# Editing a minibinder against ecotin

The binder covers a patch of strands and neighbouring loops on ecotin from a BD1-7 clade bacterium. This surface mixes nonpolar side chains, exposed backbone and charged groups, and the 63-residue binder meets it with helices 1 and 3.

Target sequence: MTKHIKKQLHTFGFMALLLAGTQALADKDDIHMFPEADKNQDRFVIRVPEQEDESLFKLEIVASRLQKADCNLRALRGELDQESVKGWGYSYYELEDVKPGPSTMMACPQPAKKRYVPIVGKEFTLRYNSRLPYVIYVPKGIDVKFRIWRTTLDAESASKI

Starting binder: NEEEFERLLEMARQMFDDERDYEEFKELARRKFEEYERNGGAGMDLHEMFLYVFFDFLRRKRQ

Co-folded model of the target and the binder:
Amino acid sequence: MTKHIKKQLHTFGFMALLLAGTQALADKDDIHMFPEADKNQDRFVIRVPEQEDESLFKLEIVASRLQKADCNLRALRGELDQESVKGWGYSYYELEDVKPGPSTMMACPQPAKKRYVPIVGKEFTLRYNSRLPYVIYVPKGIDVKFRIWRTTLDAESASKI
Amino acid sequence: NEEEFERLLEMARQMFDDERDYEEFKELARRKFEEYERNGGAGMDLHEMFLYVFFDFLRRKRQ
Repeated sequence: MTKHIKKQLHTFGFMALLLAGTQALADKDDIHMFPEADKNQDRFVIRVPEQEDESLFKLEIVASRLQKADCNLRALRGELDQESVKGWGYSYYELEDVKPGPSTMMACPQPAKKRYVPIVGKEFTLRYNSRLPYVIYVPKGIDVKFRIWRTTLDAESASKI
Repeated sequence: NEEEFERLLEMARQMFDDERDYEEFKELARRKFEEYERNGGAGMDLHEMFLYVFFDFLRRKRQ
């Protein structure tokens, strides 16, 4: 009885450990080479699908800050800076210099409340690359989404006039 | 809510110089609002949805 139970437990445990170990390791190894976010930042990860011709695609980062705001339509400005992991060729991105941007100017009868205010800037459209993750650091209170752009397959002739 | 959406449209007018651009934006925004309503708000505030559509539209226009 004891000998039979012991033999079965060893075989089953060995297979289960191998399967669980491979899954957990793959998830953690995806971004271990990137710095951890500091206490004032959050770190986001985006992976995009593989495409046959990735030069036809772009990735847009869509960021917004949760803040108290009145009824006016407003945006912030920000800079998405590309950085490199020291000693490695991996790129990551930091959202920096978040500041007031365009807004409407109307009297608001209702009190200000917490709203997600979009952050706009020039560097938010990135090259499409499915082989590496996009690792993005933002100040706390900022949410990160993304949108994928695709162009037509071929350039078309312009009219000469 | 329809009333709030119409108020947001009127406010957005401040940032358009061209009436054709504003009319184009209103059509797009109406479609997005109807989508938003069908999806039960999708866990997103109407103001937030509107801001995203509005500033994305402004960025894409050459004005």

All structures and binding outcomes here are computed, with no experimental measurements behind them. Each variant is made from the running best, initially the starting binder, and every edit is to the binder.

## Leu51Met

How does predicted affinity change with Leu51Met?

Prediction: Affinity rises. In helix 3, methionine keeps leucine's contacts with target Leu73 and Pro118 and also reaches Arg74, perhaps through its longer, flexible chain. Binder Glu48 gains a hydrogen bond to the backbone of target Tyr116. The edit is kept.

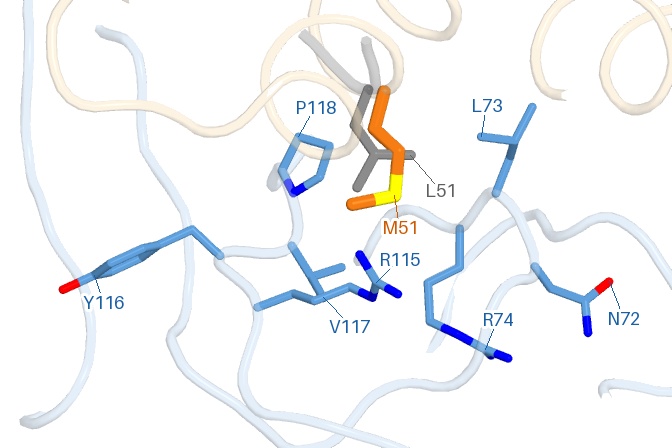
Leu51Met beside target Leu73, Arg74 and Pro118, with the old side chain gray, the new one orange and target residues blue. The close-ups each come from a single predicted structure, whose polar contacts are dashed; the text goes by what most predictions agree on, which may be fewer bonds.

## Phe55Val

Does Phe55Val sacrifice predicted binding strength?

Prediction: Yes, a great deal. The helix 3 ring lies against target Leu73, Arg74, Ala75 and Pro102, whereas valine meets Pro118 and Val120 instead, probably too short to span the original site. Binder Glu48 and Tyr52 also lose hydrogen bonds to the target. Phe55 stays.

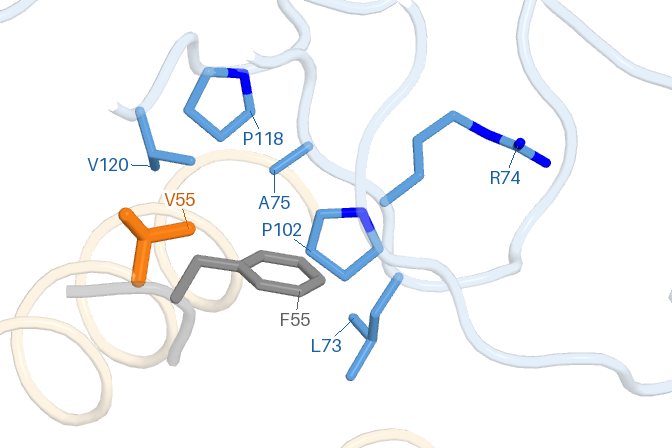
Phe55Val among target Leu73, Arg74, Ala75, Pro102, Pro118 and Val120.

## Ala42Val and Phe50Leu

Following Ala42Val and Phe50Leu, how does the binder compare with the running best?

Prediction: It binds worse. Loop position 42 has no lasting target contact with either side chain, while shortening position 50 in helix 3 removes its contact with target Leu73. That loss is a plausible cause, though the edits are not separated. Neither is kept.

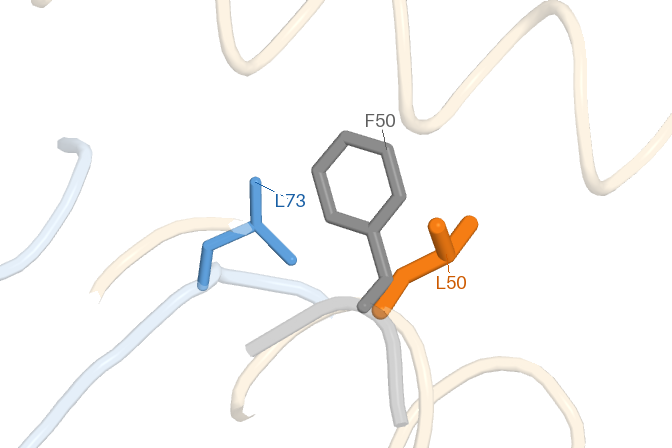
Phe50Leu beside target Leu73.

## Gln14Glu and Met15Phe

Does the variant with Gln14Glu and Met15Phe gain or lose predicted affinity?

Prediction: It loses affinity. In helix 1, Glu14 still touches target Thr104 but gives up Met106 and the hydrogen bond to the Met105 backbone. Phe15 keeps methionine's partners. Glutamate lacks glutamine's amide donor, which may matter, but either edit could contribute. Both are dropped.

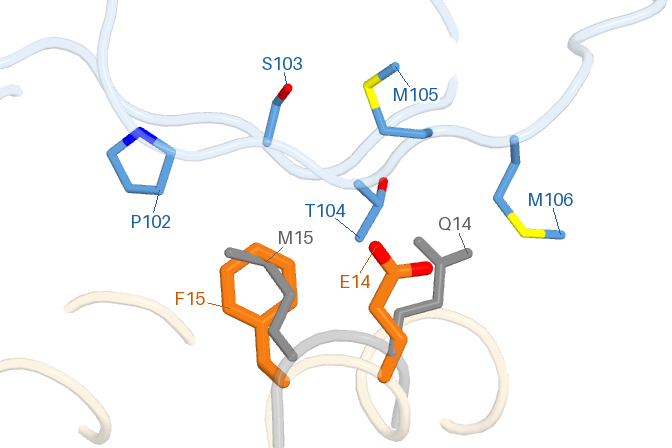
Gln14Glu and Met15Phe along target Pro102 through Met106.

## Met15Tyr

What happens to predicted affinity with Met15Tyr?

Prediction: It falls sharply. Tyrosine stays against target Ser103 and Thr104 and adds hydrogen bonds to their backbone, but loses Pro102. A rigid ring may fit here less well than methionine, consistent with the preceding variant. Met15 stays.

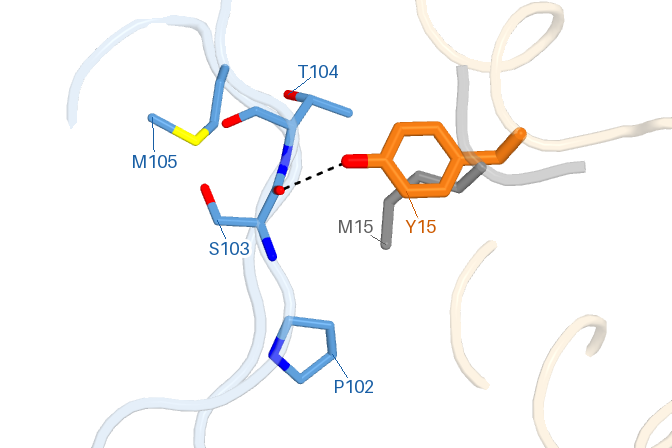
Met15Tyr near target Pro102, Ser103 and Thr104.

## Asp45Glu and Phe55Val

Do Asp45Glu and Phe55Val sacrifice predicted binding strength?

Prediction: Yes, heavily. Beforehand, loop residue Asp45 only grazes target Lys113 and Arg115, while Phe55 is well seated. The variant cannot be placed reliably, so its contacts are unknown. Phe55Val is the likely cause, given its effect alone. Neither edit is kept.

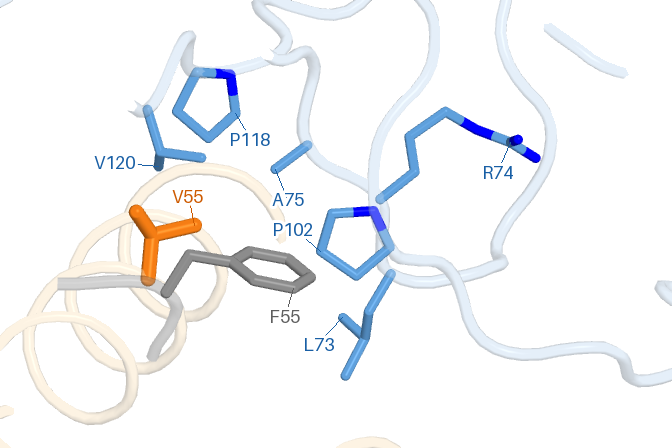
Phe55Val with target Leu73, Ala75, Pro102 and Pro118.

## Phe55Ile

Following Phe55Ile, how does modelled binding compare with the running best?

Prediction: It is far weaker. Like valine, isoleucine trades the ring's partners for target Pro118 and Val120, and binder Glu48 and Tyr52 lose their hydrogen bonds. Nonpolar character alone seems unable to replace the ring's reach and flat shape. The edit is dropped.

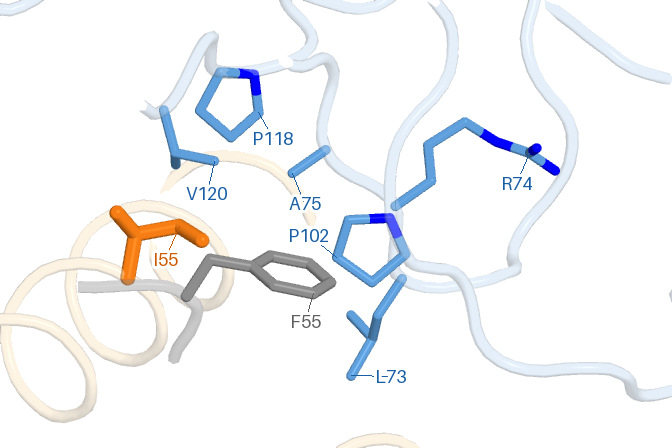
Phe55Ile among target Leu73, Pro102, Pro118 and Val120.

## Met11Leu and Met51Asn

Is predicted affinity gained or lost with Met11Leu and Met51Asn?

Prediction: It is gained. In helix 1, Leu11 loses target Cys71 but retains Asn72, Leu73, Thr104 and Met106. Asn51 stays on target Leu73 and exchanges packing against Arg74 and Pro118 for a hydrogen bond to the Arg74 backbone. Binder His47 also bonds to the backbone of target Cys71. Satisfying exposed backbone may help, as may leucine's compact shape. Both edits carry forward.

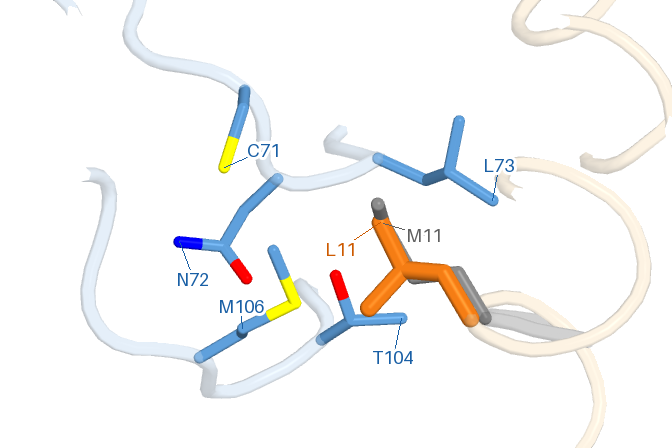
Met11Leu beside target Cys71, Asn72, Leu73, Thr104 and Met106.

## Tyr52Phe

How does predicted affinity respond to Tyr52Phe?

Prediction: It holds about steady. In helix 3, tyrosine touches target Val62 and hydrogen-bonds to Arg147, while phenylalanine rests against Ser64, Tyr116 and Pro118. The hydroxyl appears dispensable, or the new contacts offset its loss. Tyr52 stays.

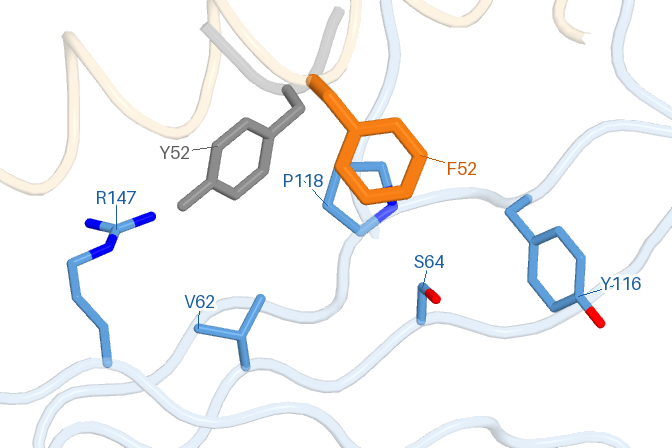
Tyr52Phe near target Val62, Ser64, Tyr116, Pro118 and Arg147.

## Leu11Ser and Gln14Tyr

Do Leu11Ser and Gln14Tyr cost predicted binding strength?

Prediction: Yes, the loss is large. Small, polar Ser11 retains only target Met106. Tyr14 makes no stable contact, giving up target Thr104 and the Met105 backbone bond, and binder Met15 loses target Ser103. Together the edits appear to loosen helix 1, and both are dropped.

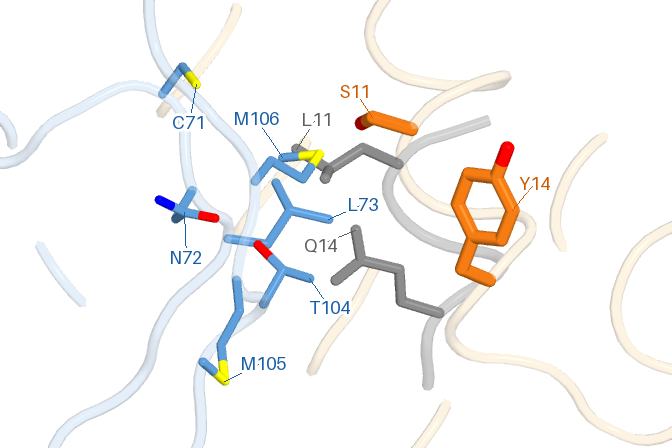
Leu11Ser and Gln14Tyr near target Leu73, Thr104, Met105 and Met106.

## Arg59Ala

After Arg59Ala, how does the binder compare with the running best?

Prediction: It binds comparably. Alanine removes a helix 3 salt bridge to target Glu60, along with a close approach to the like-charged target Arg147. Binder Arg60 takes over the bridge, which may compensate. The edit is not kept.

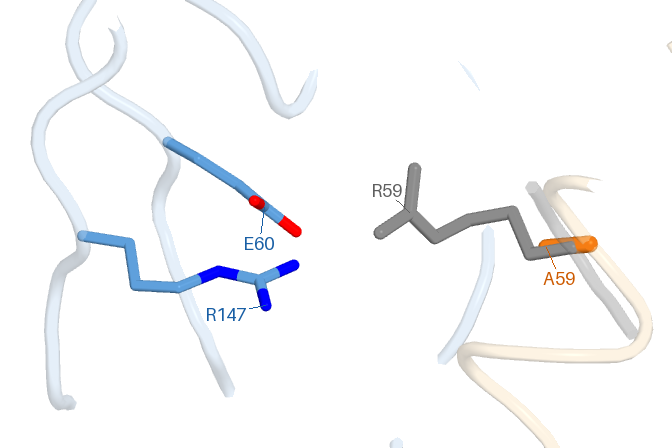
Arg59Ala near target Glu60 and Arg147.

## His47Phe

Does the His47Phe variant gain or lose predicted affinity?

Prediction: Neither, as affinity is about unchanged. This helix 3 position loses its hydrogen bonds to target Cys71 and Arg115 but still touches both and adds Leu73. Binder Asp45 loses the salt bridges it now makes to target Lys113 and Arg115 in the running best. Added nonpolar contact may balance these losses. His47 stays.

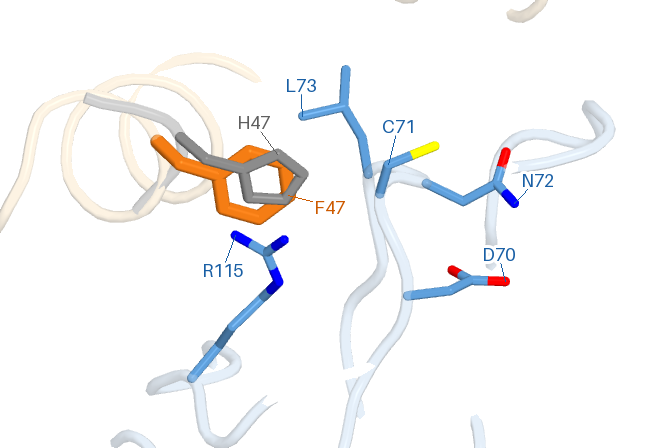
His47Phe beside target Cys71, Leu73 and Arg115.

## Leu11Phe

What change in predicted affinity follows Leu11Phe?

Prediction: Affinity falls. The ring keeps target Leu73 and Met106 and reaches Cys71, but loses Asn72 and Thr104. This space probably suits a medium-sized chain such as leucine or methionine better. Leu11 stays.

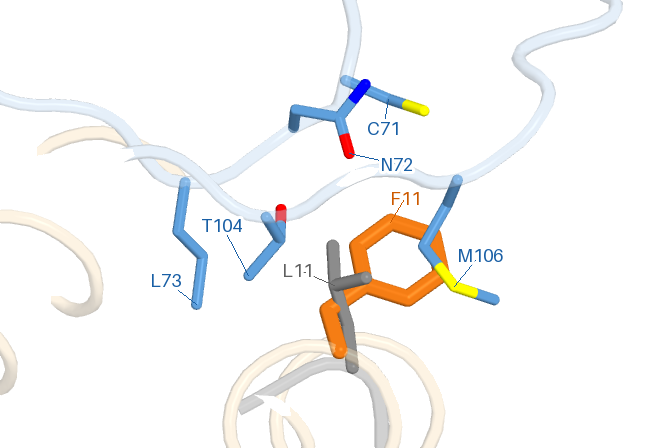
Leu11Phe among target Cys71, Asn72, Leu73, Thr104 and Met106.

## Asn51Met and Tyr52Phe

Do Asn51Met and Tyr52Phe sacrifice predicted binding strength?

Prediction: No, strength is roughly preserved. Met51 loses the backbone bond but lies against target Leu73, Arg74, Val117 and Pro118. Phe52 loses the bond to target Arg147 while adding Ser64 and Pro118, and binder His47 loses its bond to target Cys71. Packing seems able to replace hydrogen bonding here, which cautions against crediting Asn51 for the earlier gain. Neither edit is kept.

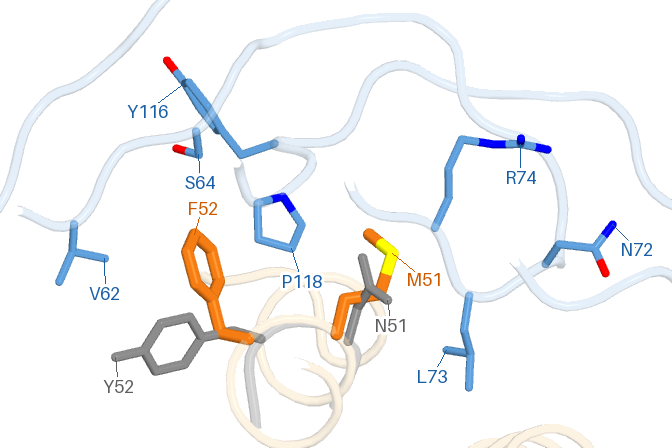
Asn51Met and Tyr52Phe near target Val62, Ser64, Leu73, Arg74 and Pro118.

## Phe54Leu

Following Phe54Leu, how does the binder compare with the running best?

Prediction: It binds better. Both side chains touch target Leu73 from helix 3. Binder His47 now also reaches that leucine, while binder Leu11 loses target Asn72. A smaller residue may let its neighbours settle, though the contacts do not clearly explain the gain. The edit is kept.

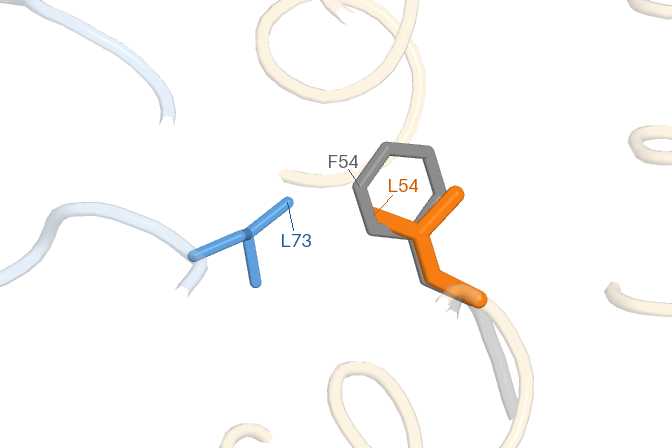
Phe54Leu beside target Leu73.

## Asp45Pro and Arg59His

Does the variant with Asp45Pro and Arg59His gain or lose predicted affinity?

Prediction: It gains affinity. Pro45 gives up the salt bridges to target Lys113 and Arg115. His59 leaves target Glu60 and Arg147 and merely brushes Val120 and Gly121, while binder Arg60 pairs with target Glu60. Proline may stiffen the loop before helix 3, and histidine may ease charge repulsion, but neither effect is isolated. Both edits carry forward.

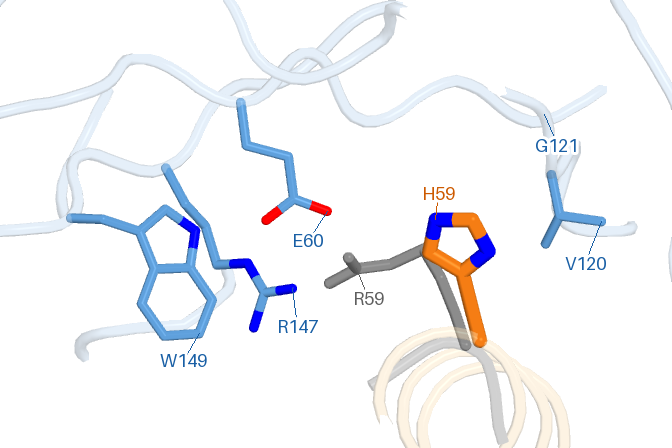
Arg59His near target Glu60, Val120, Gly121 and Arg147.

## Phe55Leu and Arg60Tyr

How does predicted affinity change with Phe55Leu and Arg60Tyr?

Prediction: It falls steeply, and no dependable bound structure emerges. The edits remove the ring seated against target Leu73 and its neighbours, and the helix 3 arginine that meets target Glu60 and Trp149. Earlier variants cast suspicion on Phe55Leu, though Arg60Tyr may contribute. Both are dropped.

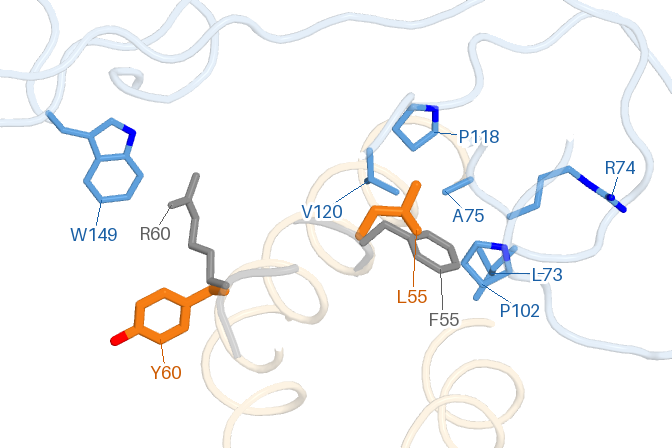
Phe55Leu and Arg60Tyr, laid onto the earlier design's pose, near target Leu73, Pro102, Pro118 and Trp149.

## Tyr52Gln

Does Tyr52Gln give up predicted binding strength?

Prediction: No, strength stays about the same. In the running best, tyrosine now contacts only target Val62, and glutamine just skims Val62 and Pro118. The ring apparently contributes little. The edit is not kept.

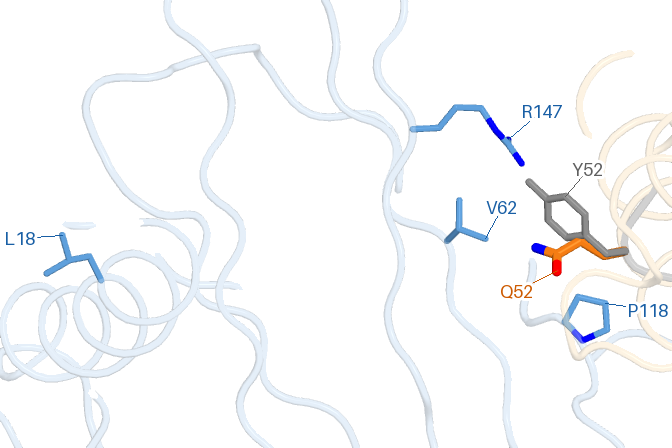
Tyr52Gln near target Val62, Pro118 and Arg147.

## Tyr52Met

After Tyr52Met, how does modelled binding compare with the running best?

Prediction: It is comparable. Methionine leaves target Val62 and makes only glancing contact with Pro118. Binder Arg60 loses its salt bridge to target Glu60, suggesting that this bridge is also dispensable. Tyr52 stays.

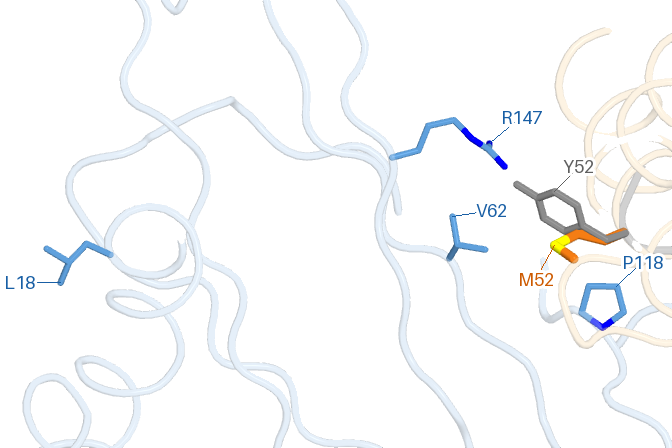
Tyr52Met near target Val62, Pro118 and Arg147.

## The resulting design

The overall best carries Met11Leu, Asp45Pro, Leu51Asn, Phe54Leu and Arg59His. It is predicted to bind far better than the starting binder, and its interface is modelled with confidence.

Final binder: NEEEFERLLELARQMFDDERDYEEFKELARRKFEEYERNGGAGMPLHEMFNYVLFDFLHRKRQ

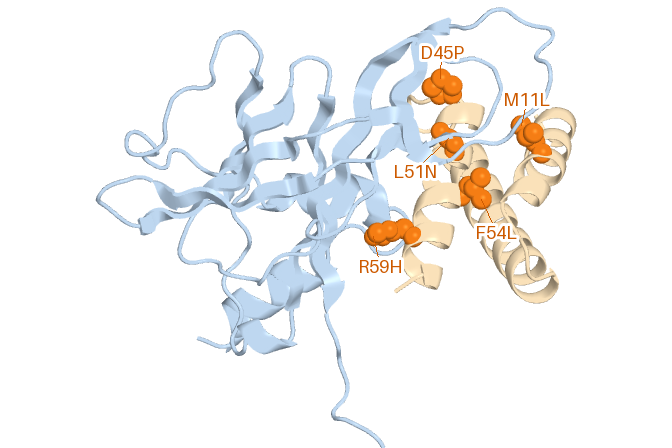
The whole final complex, with the target pale blue, the binder pale orange and side chains that differ from the start as orange spheres.

## What this target wants from a binder

The predictions favor a nonpolar cluster around target Leu73, formed by binder Leu11, Phe50, Leu54 and Phe55. Size preferences are local: phenylalanine is favored at 55, where every variant lacking it fares far worse, but leucine does better than phenylalanine at 11 and 54.

Along target Ser103 to Met105, they favor flexible binder Met15 and the backbone-bonding amide of Gln14. Binder His47 and Asn51 also bond to target backbone, although variants with phenylalanine at 47 or methionine at 51 do comparably. Pro45 and His59 are favored as a pair, position 52 accepts varied side chains, and the salt bridges that come and go seem to matter little.

The predictions argue against smaller aliphatic residues at 55 and tyrosine at 15. With less certainty, because the edits come in pairs, they also disfavor serine at 11, glutamate or tyrosine at 14, phenylalanine at 15 and leucine at 50.